# A nanobody against a DUF866 domain protein

The surface covered by this nanobody was a patch of strands and loops on a DUF866-domain-containing protein from Trebouxiophyceae. It presented a methionine and tyrosines among many acidic side chains.

Target sequence: MIVLFIKARLENVAKLSLPEGHTYNLTVKDSTGDDVREGVTVTSSHEEELPGSRGSANFALKWVRDSKHMAYLNVKEITKALKCKGKEKISGSYTADDDGKYVGMVGFECRGLDVTGWQPEDGFIVESTSGARFEDVDLSEKEWMDYDEKLGESVGIYDLEYKLEAVKL

Starting nanobody: DVQLVESGGGVVQPGGSLRLSCVASGYSGVFLVMGWYRQAPGKEREKVAHILFNGKARYADSAKGRFTISRDESKNTVYLQMNSLRPEDTAAYYCRARKIGKSKGYWGQGTLVTVSS

Here is the predicted structure of the unmutated complex.
Amino acid sequence: MIVLFIKARLENVAKLSLPEGHTYNLTVKDSTGDDVREGVTVTSSHEEELPGSRGSANFALKWVRDSKHMAYLNVKEITKALKCKGKEKISGSYTADDDGKYVGMVGFECRGLDVTGWQPEDGFIVESTSGARFEDVDLSEKEWMDYDEKLGESVGIYDLEYKLEAVKL
Amino acid sequence: DVQLVESGGGVVQPGGSLRLSCVASGYSGVFLVMGWYRQAPGKEREKVAHILFNGKARYADSAKGRFTISRDESKNTVYLQMNSLRPEDTAAYYCRARKIGKSKGYWGQGTLVTVSS
């Protein structure tokens, strides 16, 4: 399973999370070749049937037009923290205690492709330290801020970074 | 339509100072936040500073202690006072503004700052 880890600096943020069915903008690469496809949109709320299989996937493609086999990807949303010995926290949400550290946010189960890139977009959820909730938060510029009336101060996410790493569970 | 126009860029020696200005037009309300970003050749755009409608400011670590962001009384003009300039501050500087209740911001076309001996 490939896990998307993020790291950010927080200002007055209690929790940054991804809603169920969040749409990911991914770069995928052929596991056995050099082909790359950018701008692949994937969501756990979309399913495709796999030809010649009883299974389905959130995203599928043929790297070769006449191939009998689909490459495919399934989103694995993380609702409870995963225990991985000697690994960074994989909890599915980014909290105030995580400030400046990498946290695993979502997993991708892949066959015939690898996830090699991610472009953050909108649709994030932020809860401030005062309990104010901000939806459809846009991190496409790797930062976001708003005003929290209860605090009289900004609430913000800055210096967003990511990495994609294989994790054996 | 909202337009942001930057000015005040130029060429300056290391240790010198510049004051950037950004004037917003085409909007009668108050922006939630106005700020300054910069992009050096071959690098990604990065935040320098922002200031909220209530005057609260936040700075990138690279700007703290050297740069000061401020707004005029109308809240449609933002300034960046840059002191103790270094060659690493050479970049195109962009103004950004965001309305209350909107997730997308507006960008200016940029003003060049060159710090060289």

All structures and outcomes here came from computation, with nothing measured by experiment. Numbering runs sequentially along each chain, without an antibody scheme.

At the start, the binder's V33 and H50 rested against target M145, and its L52 and F53 against target Y147. Around them, binder R58 paired with target E11, and binder R96 with target E141 and E143. Each mutant was compared with the working design, the best one so far.

## 1. R96Y

Our model suggested that R96Y, in CDR3, did not affect recognition of the target. Tyrosine gave up the salt bridges to target E141 and E143 and found no lasting partner. Binder R45 picked up E141, perhaps compensating. The working design kept R96.

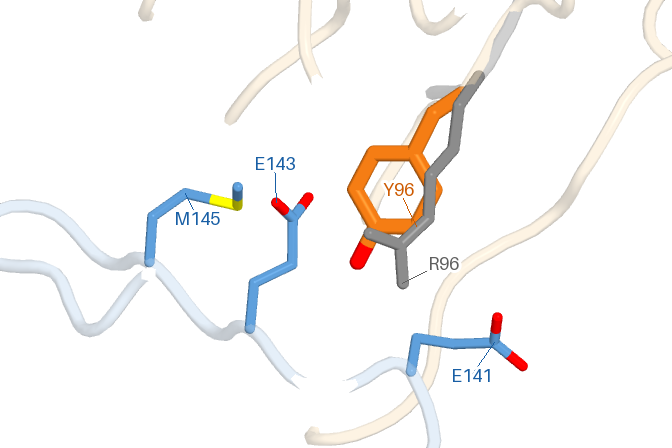
R96Y near target E141, E143 and M145, with the old side chain gray, the new one orange and target residues blue. Throughout, dashed lines are the polar contacts of just the one model drawn; the text follows the consensus of the predictions, so the two can differ.

## 2. R98K

For the R98K mutant, in CDR3, predicted affinity improved. Lysine preserved both the positive charge and the hydrogen bond to the backbone of target M145, so the contacts did not explain the gain. K98 entered the working design.

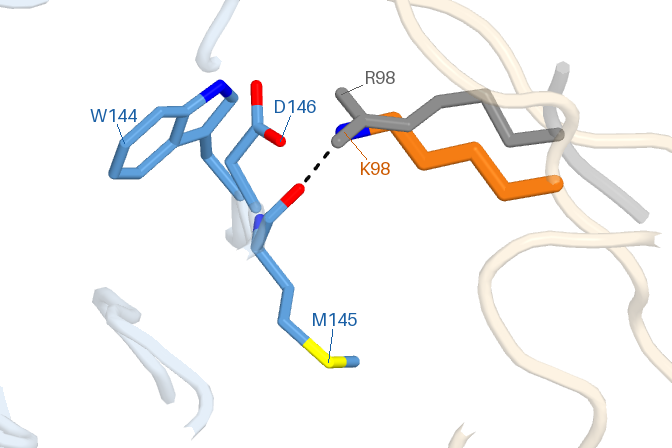
R98K beside target W144, M145 and D146.

## 3. L32A

Our model estimated that L32A, in CDR1, diminished binding. Leucine had lain against target D146 and Y147, which alanine only grazed. Binder K98 and G101 gained polar contacts with D146, but binder R96 lost its salt bridges. The reduced packing probably mattered, and L32 stayed.

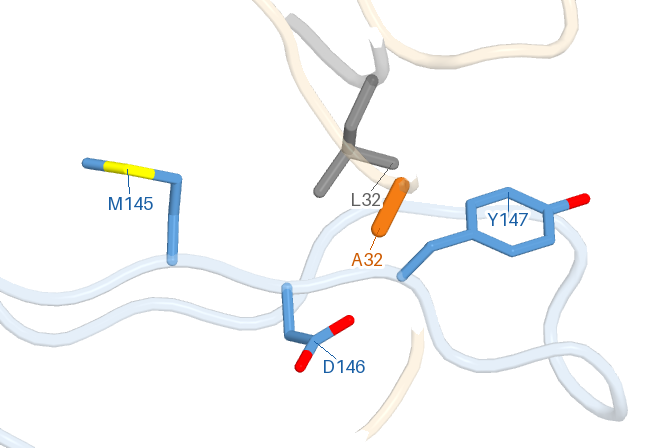
L32A beside target M145, D146 and Y147.

## 4. K56F and R58I

Together, the CDR2 changes K56F and R58I were predicted to hinder recognition. Binder K56 had formed a salt bridge with target E153, while binder R58 had paired with target E11 and leaned on Y158. The mutant could not be placed reliably, so its contacts were unknown. Removing positive charge from an acidic interface may have hurt, but neither change could be singled out, and both were dropped.

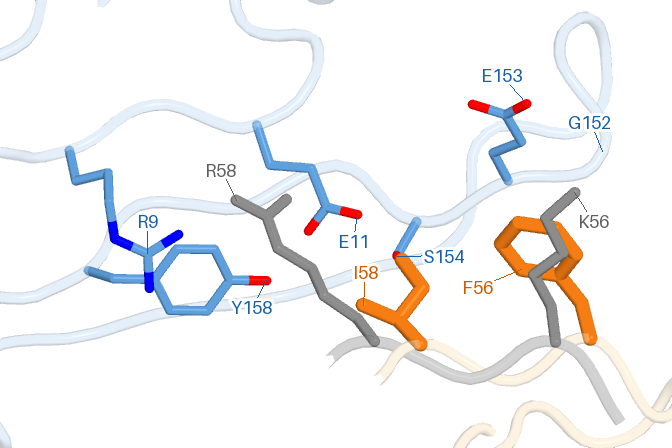
K56F and R58I with target R9, E11, G152, E153, S154 and Y158.

## 5. A57T

With A57T, in CDR2, computed affinity rose. Neither alanine nor threonine held a steady contact with the target, so any benefit was presumably indirect. Elsewhere, binder L32 reached target M145, and binder E44 and R45 paired with target K142 and E141, while some other contacts lapsed. T57 was carried forward.

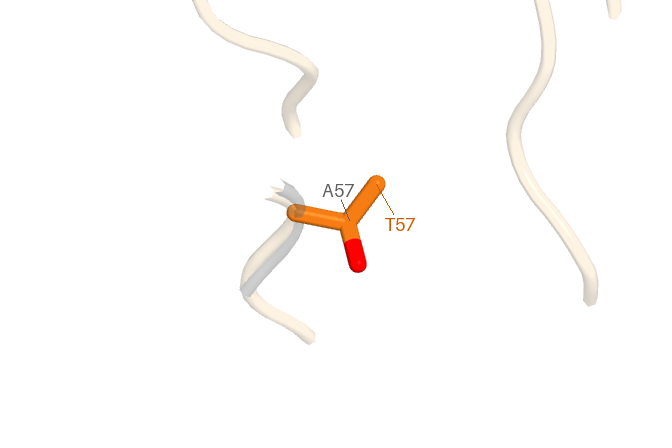
A57T, with the old binder laid onto the new pose and no target residue close enough to draw.

## 6. V33L

Our model estimated that V33L, in CDR1, weakened binding. Both side chains touched target M145, and binder S103 even gained a hydrogen bond to the backbone of target D138. The contacts left the decline unexplained, though the longer leucine may have fitted less comfortably. V33 remained.

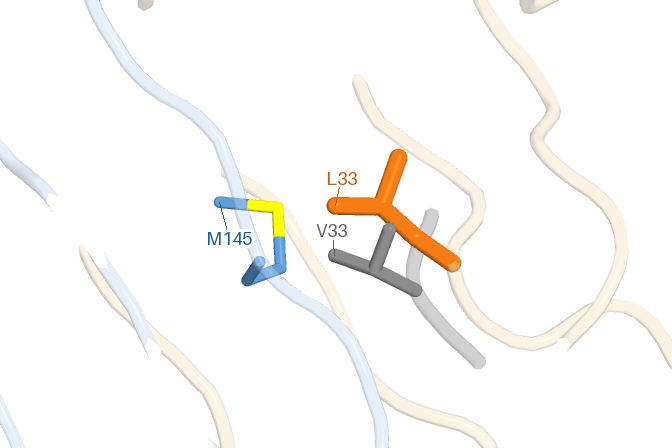
V33L beside target M145.

## 7. R58T

Our model suggested that R58T, in CDR2, hindered recognition. In the working design, arginine lay against target Y158 and formed a salt bridge with D159. The short, neutral threonine merely brushed target E11 and S154. The binder shifted, and its L32 lost contact with target M145 and Y147. Arginine's reach and charge seemed useful here, and it was retained.

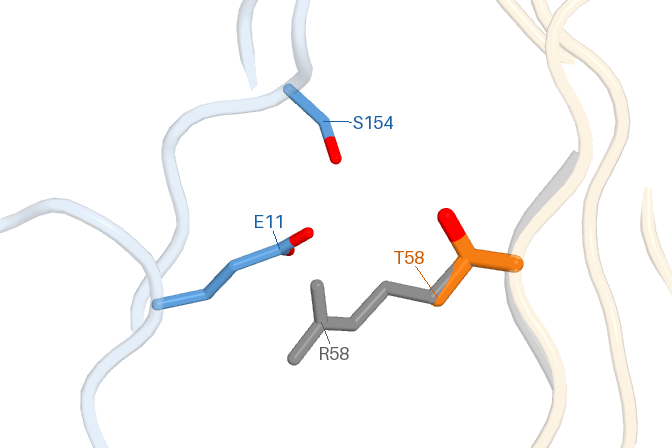
R58T near target E11 and S154, with the old binder laid onto the new pose.

## 8. L32A

For L32A, now made with T57 present, predicted affinity declined. Leucine had spanned target M145, D146 and Y147, whereas alanine reached only D146. Binder R58 also came close to the similarly charged target R9. Uncompensated loss of nonpolar contact was a plausible cause, and the change was set aside.

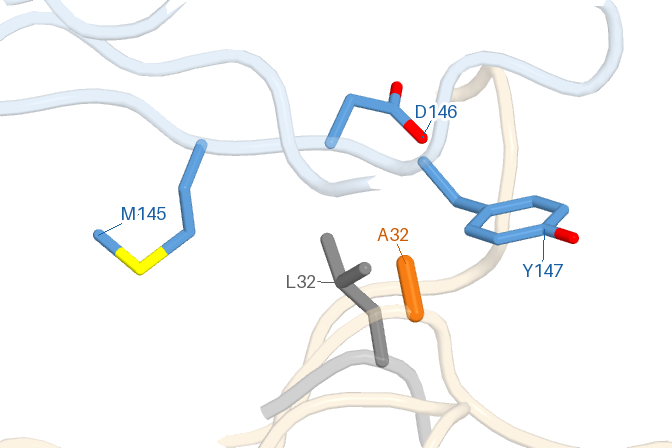
L32A with target M145, D146 and Y147.

## 9. F53L

Our model estimated that F53L, in CDR2, diminished binding. Phenylalanine had rested against the ring of target Y147, which leucine scarcely reached in this setting. Binder R96 regained its salt bridges, while binder E44 and R45 lost theirs. The thinner contact with Y147 may have been the cost, and the working design kept F53.

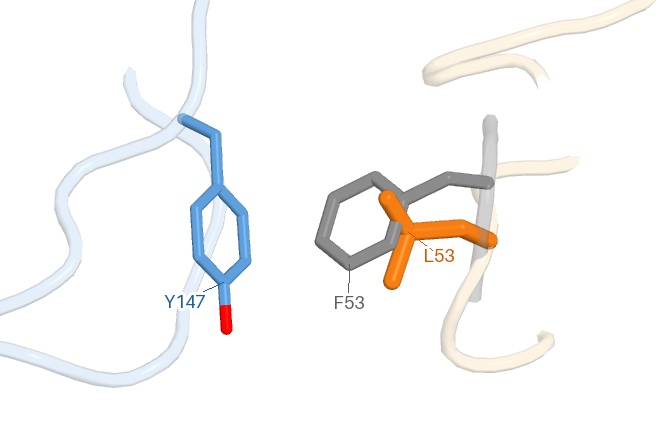
F53L beside target Y147.

## 10. S103A

S103A, in CDR3, was predicted to leave recognition essentially unchanged. Removing the hydroxyl removed a hydrogen bond to the backbone of target D136, and binder G101 lost its bond to target D146. These bonds apparently contributed little overall, perhaps because water could replace them. S103 stayed.

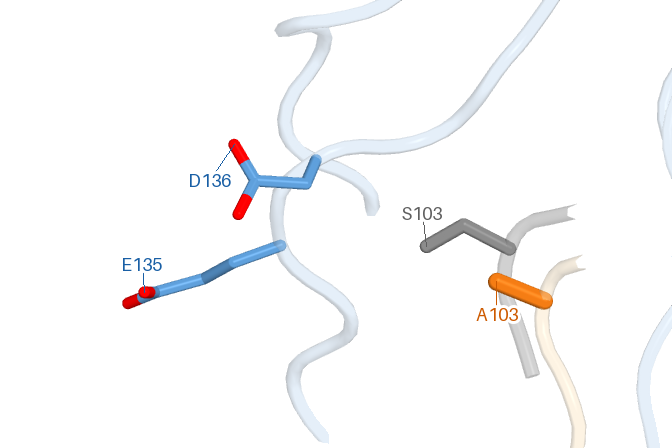
S103A near target E135 and D136.

## 11. H50Y

For the H50Y mutant, in CDR2, predicted affinity fell sharply. Histidine had touched both target M145 and Y158, but tyrosine kept only M145. The binder's framework residues E44, R45 and K47 also lost contacts. The larger ring may have been too bulky for this central position, and the change was discarded.

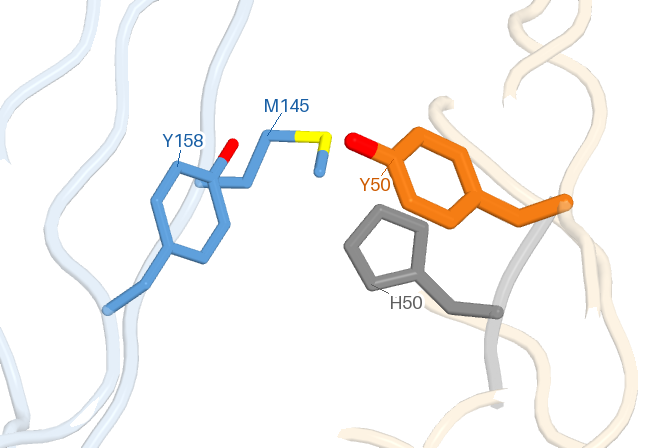
H50Y with target M145 and Y158.

## 12. L32A and N54D

Our model estimated that L32A in CDR1, combined with N54D in CDR2, boosted binding. Alanine again touched only target D146. At binder position 54, asparagine had hardly met target E153, whereas aspartate hydrogen-bonded to both the backbone and side chain of target S154.

Since L32A alone had set this same working design back, the gain pointed to D54, whose carboxylate is a good acceptor for backbone amides and hydroxyls. N54D was never tested alone, so whether it needed A32 remained unknown. Both changes were carried forward.

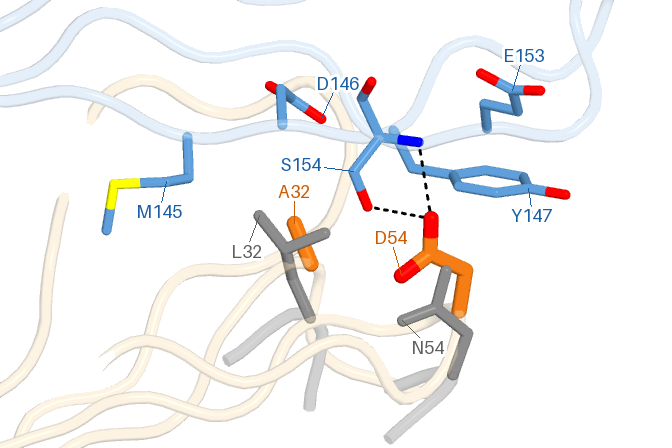
L32A and N54D with target M145, D146, Y147, E153 and S154.

## 13. F53L

Our model suggested that F53L, now alongside A32 and D54, enhanced recognition. This time leucine maintained the contact with target Y147. Binder D54 settled against target E153, and binder Y37 moved its hydrogen bond from target E143 to E141. The neighboring changes may have let leucine sit where it previously could not, a reminder that a substitution depends on its surroundings. L53 joined the working design.

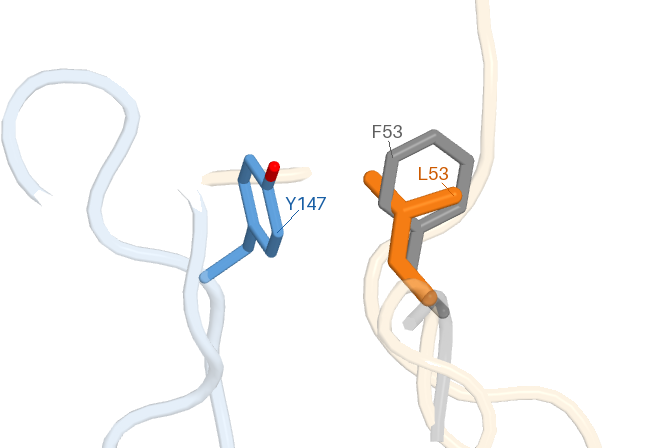
F53L next to target Y147.

## 14. D54P

With D54P, in CDR2, modelled affinity declined. Proline touched target Y147 and E153, but its side chain could not replace aspartate's hydrogen bonds to target S154. Binder Y37 and R96 also let go of target E141. The result supported the inference that the S154 bonds mattered, and D54 was kept.

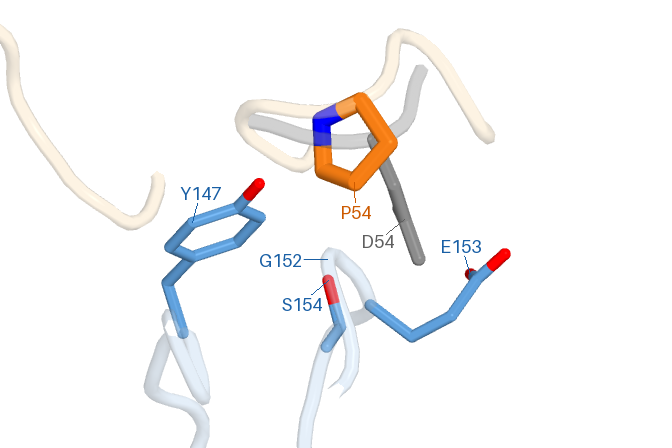
D54P among target Y147, G152, E153 and S154.

## 15. R96F and G101L

Our model estimated that R96F and G101L, both in CDR3, together diminished binding. Phenylalanine lost the salt bridge to target E141 and made no stable contact. Leucine preserved the backbone hydrogen bond to target D146 and added contact with target F134. Binder R58 also lost its pairing with target D159. Tyrosine at 96 had been tolerated earlier, but in a different design, so the decline could not be assigned to either change. Neither was adopted.

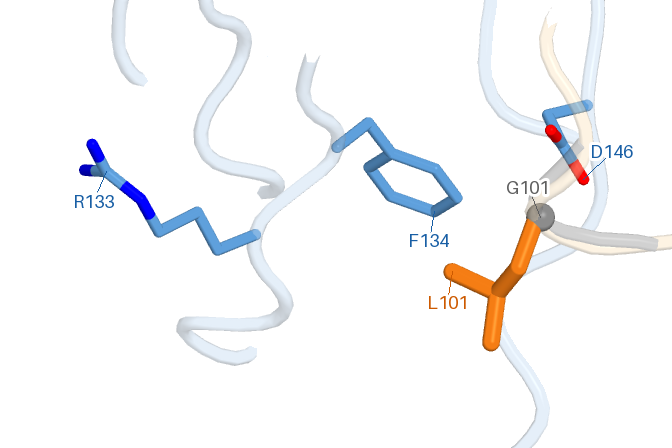
G101L near target R133, F134 and D146.

## 16. I100Y

I100Y, in CDR3, was predicted to impair recognition. Tyrosine kept isoleucine's contact with target Y147 and extended to E149, while binder S103 lost its hydrogen bond to target D136. The wider contact brought no net benefit, possibly because the ring disturbed the loop. I100 remained.

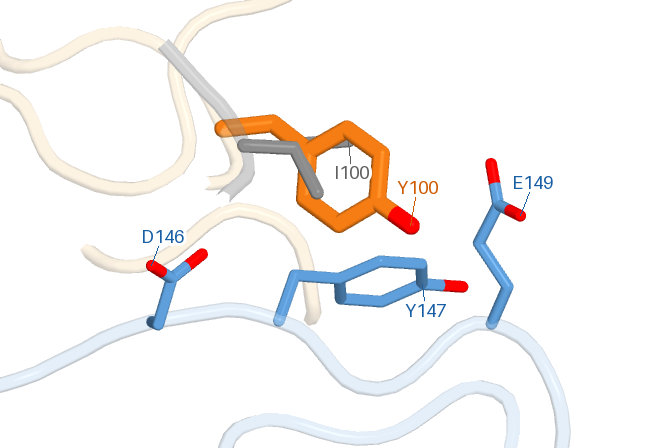
I100Y beside target D146, Y147 and E149.

## 17. K98F

For the K98F mutant, in CDR3, predicted affinity dropped. Lysine had donated a hydrogen bond to the backbone of target M145 and formed a salt bridge with D146. Phenylalanine could do neither and found no lasting contact. The site appeared to prefer a positively charged donor, and K98 stayed.

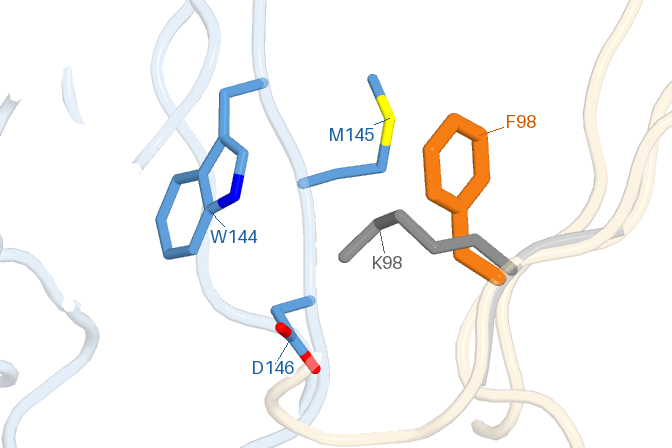
K98F beside target W144, M145 and D146.

## What this target wanted from a binder

The best design was the mutant from step 13, carrying L32A, F53L, N54D, A57T and R98K. It had a confidently modelled interface and was predicted to bind far better than the starting nanobody.

Final nanobody: DVQLVESGGGVVQPGGSLRLSCVASGYSGVFAVMGWYRQAPGKEREKVAHILLDGKTRYADSAKGRFTISRDESKNTVYLQMNSLRPEDTAAYYCRAKKIGKSKGYWGQGTLVTVSS

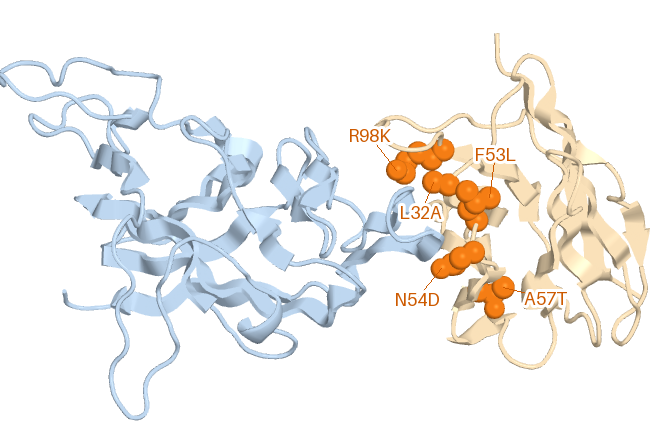
The whole final complex, with the target pale blue, the binder pale orange and side chains that differ from the start as orange spheres.

The predictions favored moderately sized side chains over the target's nonpolar center: binder V33, H50 and L52 against target M145, and binder L53 and I100 against target Y147. Around that center, they favored well-placed polar groups. Binder K98 served the target's M145 backbone and D146, binder D54 accepted hydrogen bonds from target S154, and binder R58 reached target E143, Y158 and D159. Threonine at binder position 57 helped without a direct contact, while R96 and S103 were each replaceable when tested alone.

The predictions argued against extra bulk at binder positions 33, 100 and especially 50, against the neutral replacements tried at 58 and 98, and against proline at 54. Smaller side chains at 32 and 53 were favored only in designs containing D54, so those changes were best judged together with their neighbors.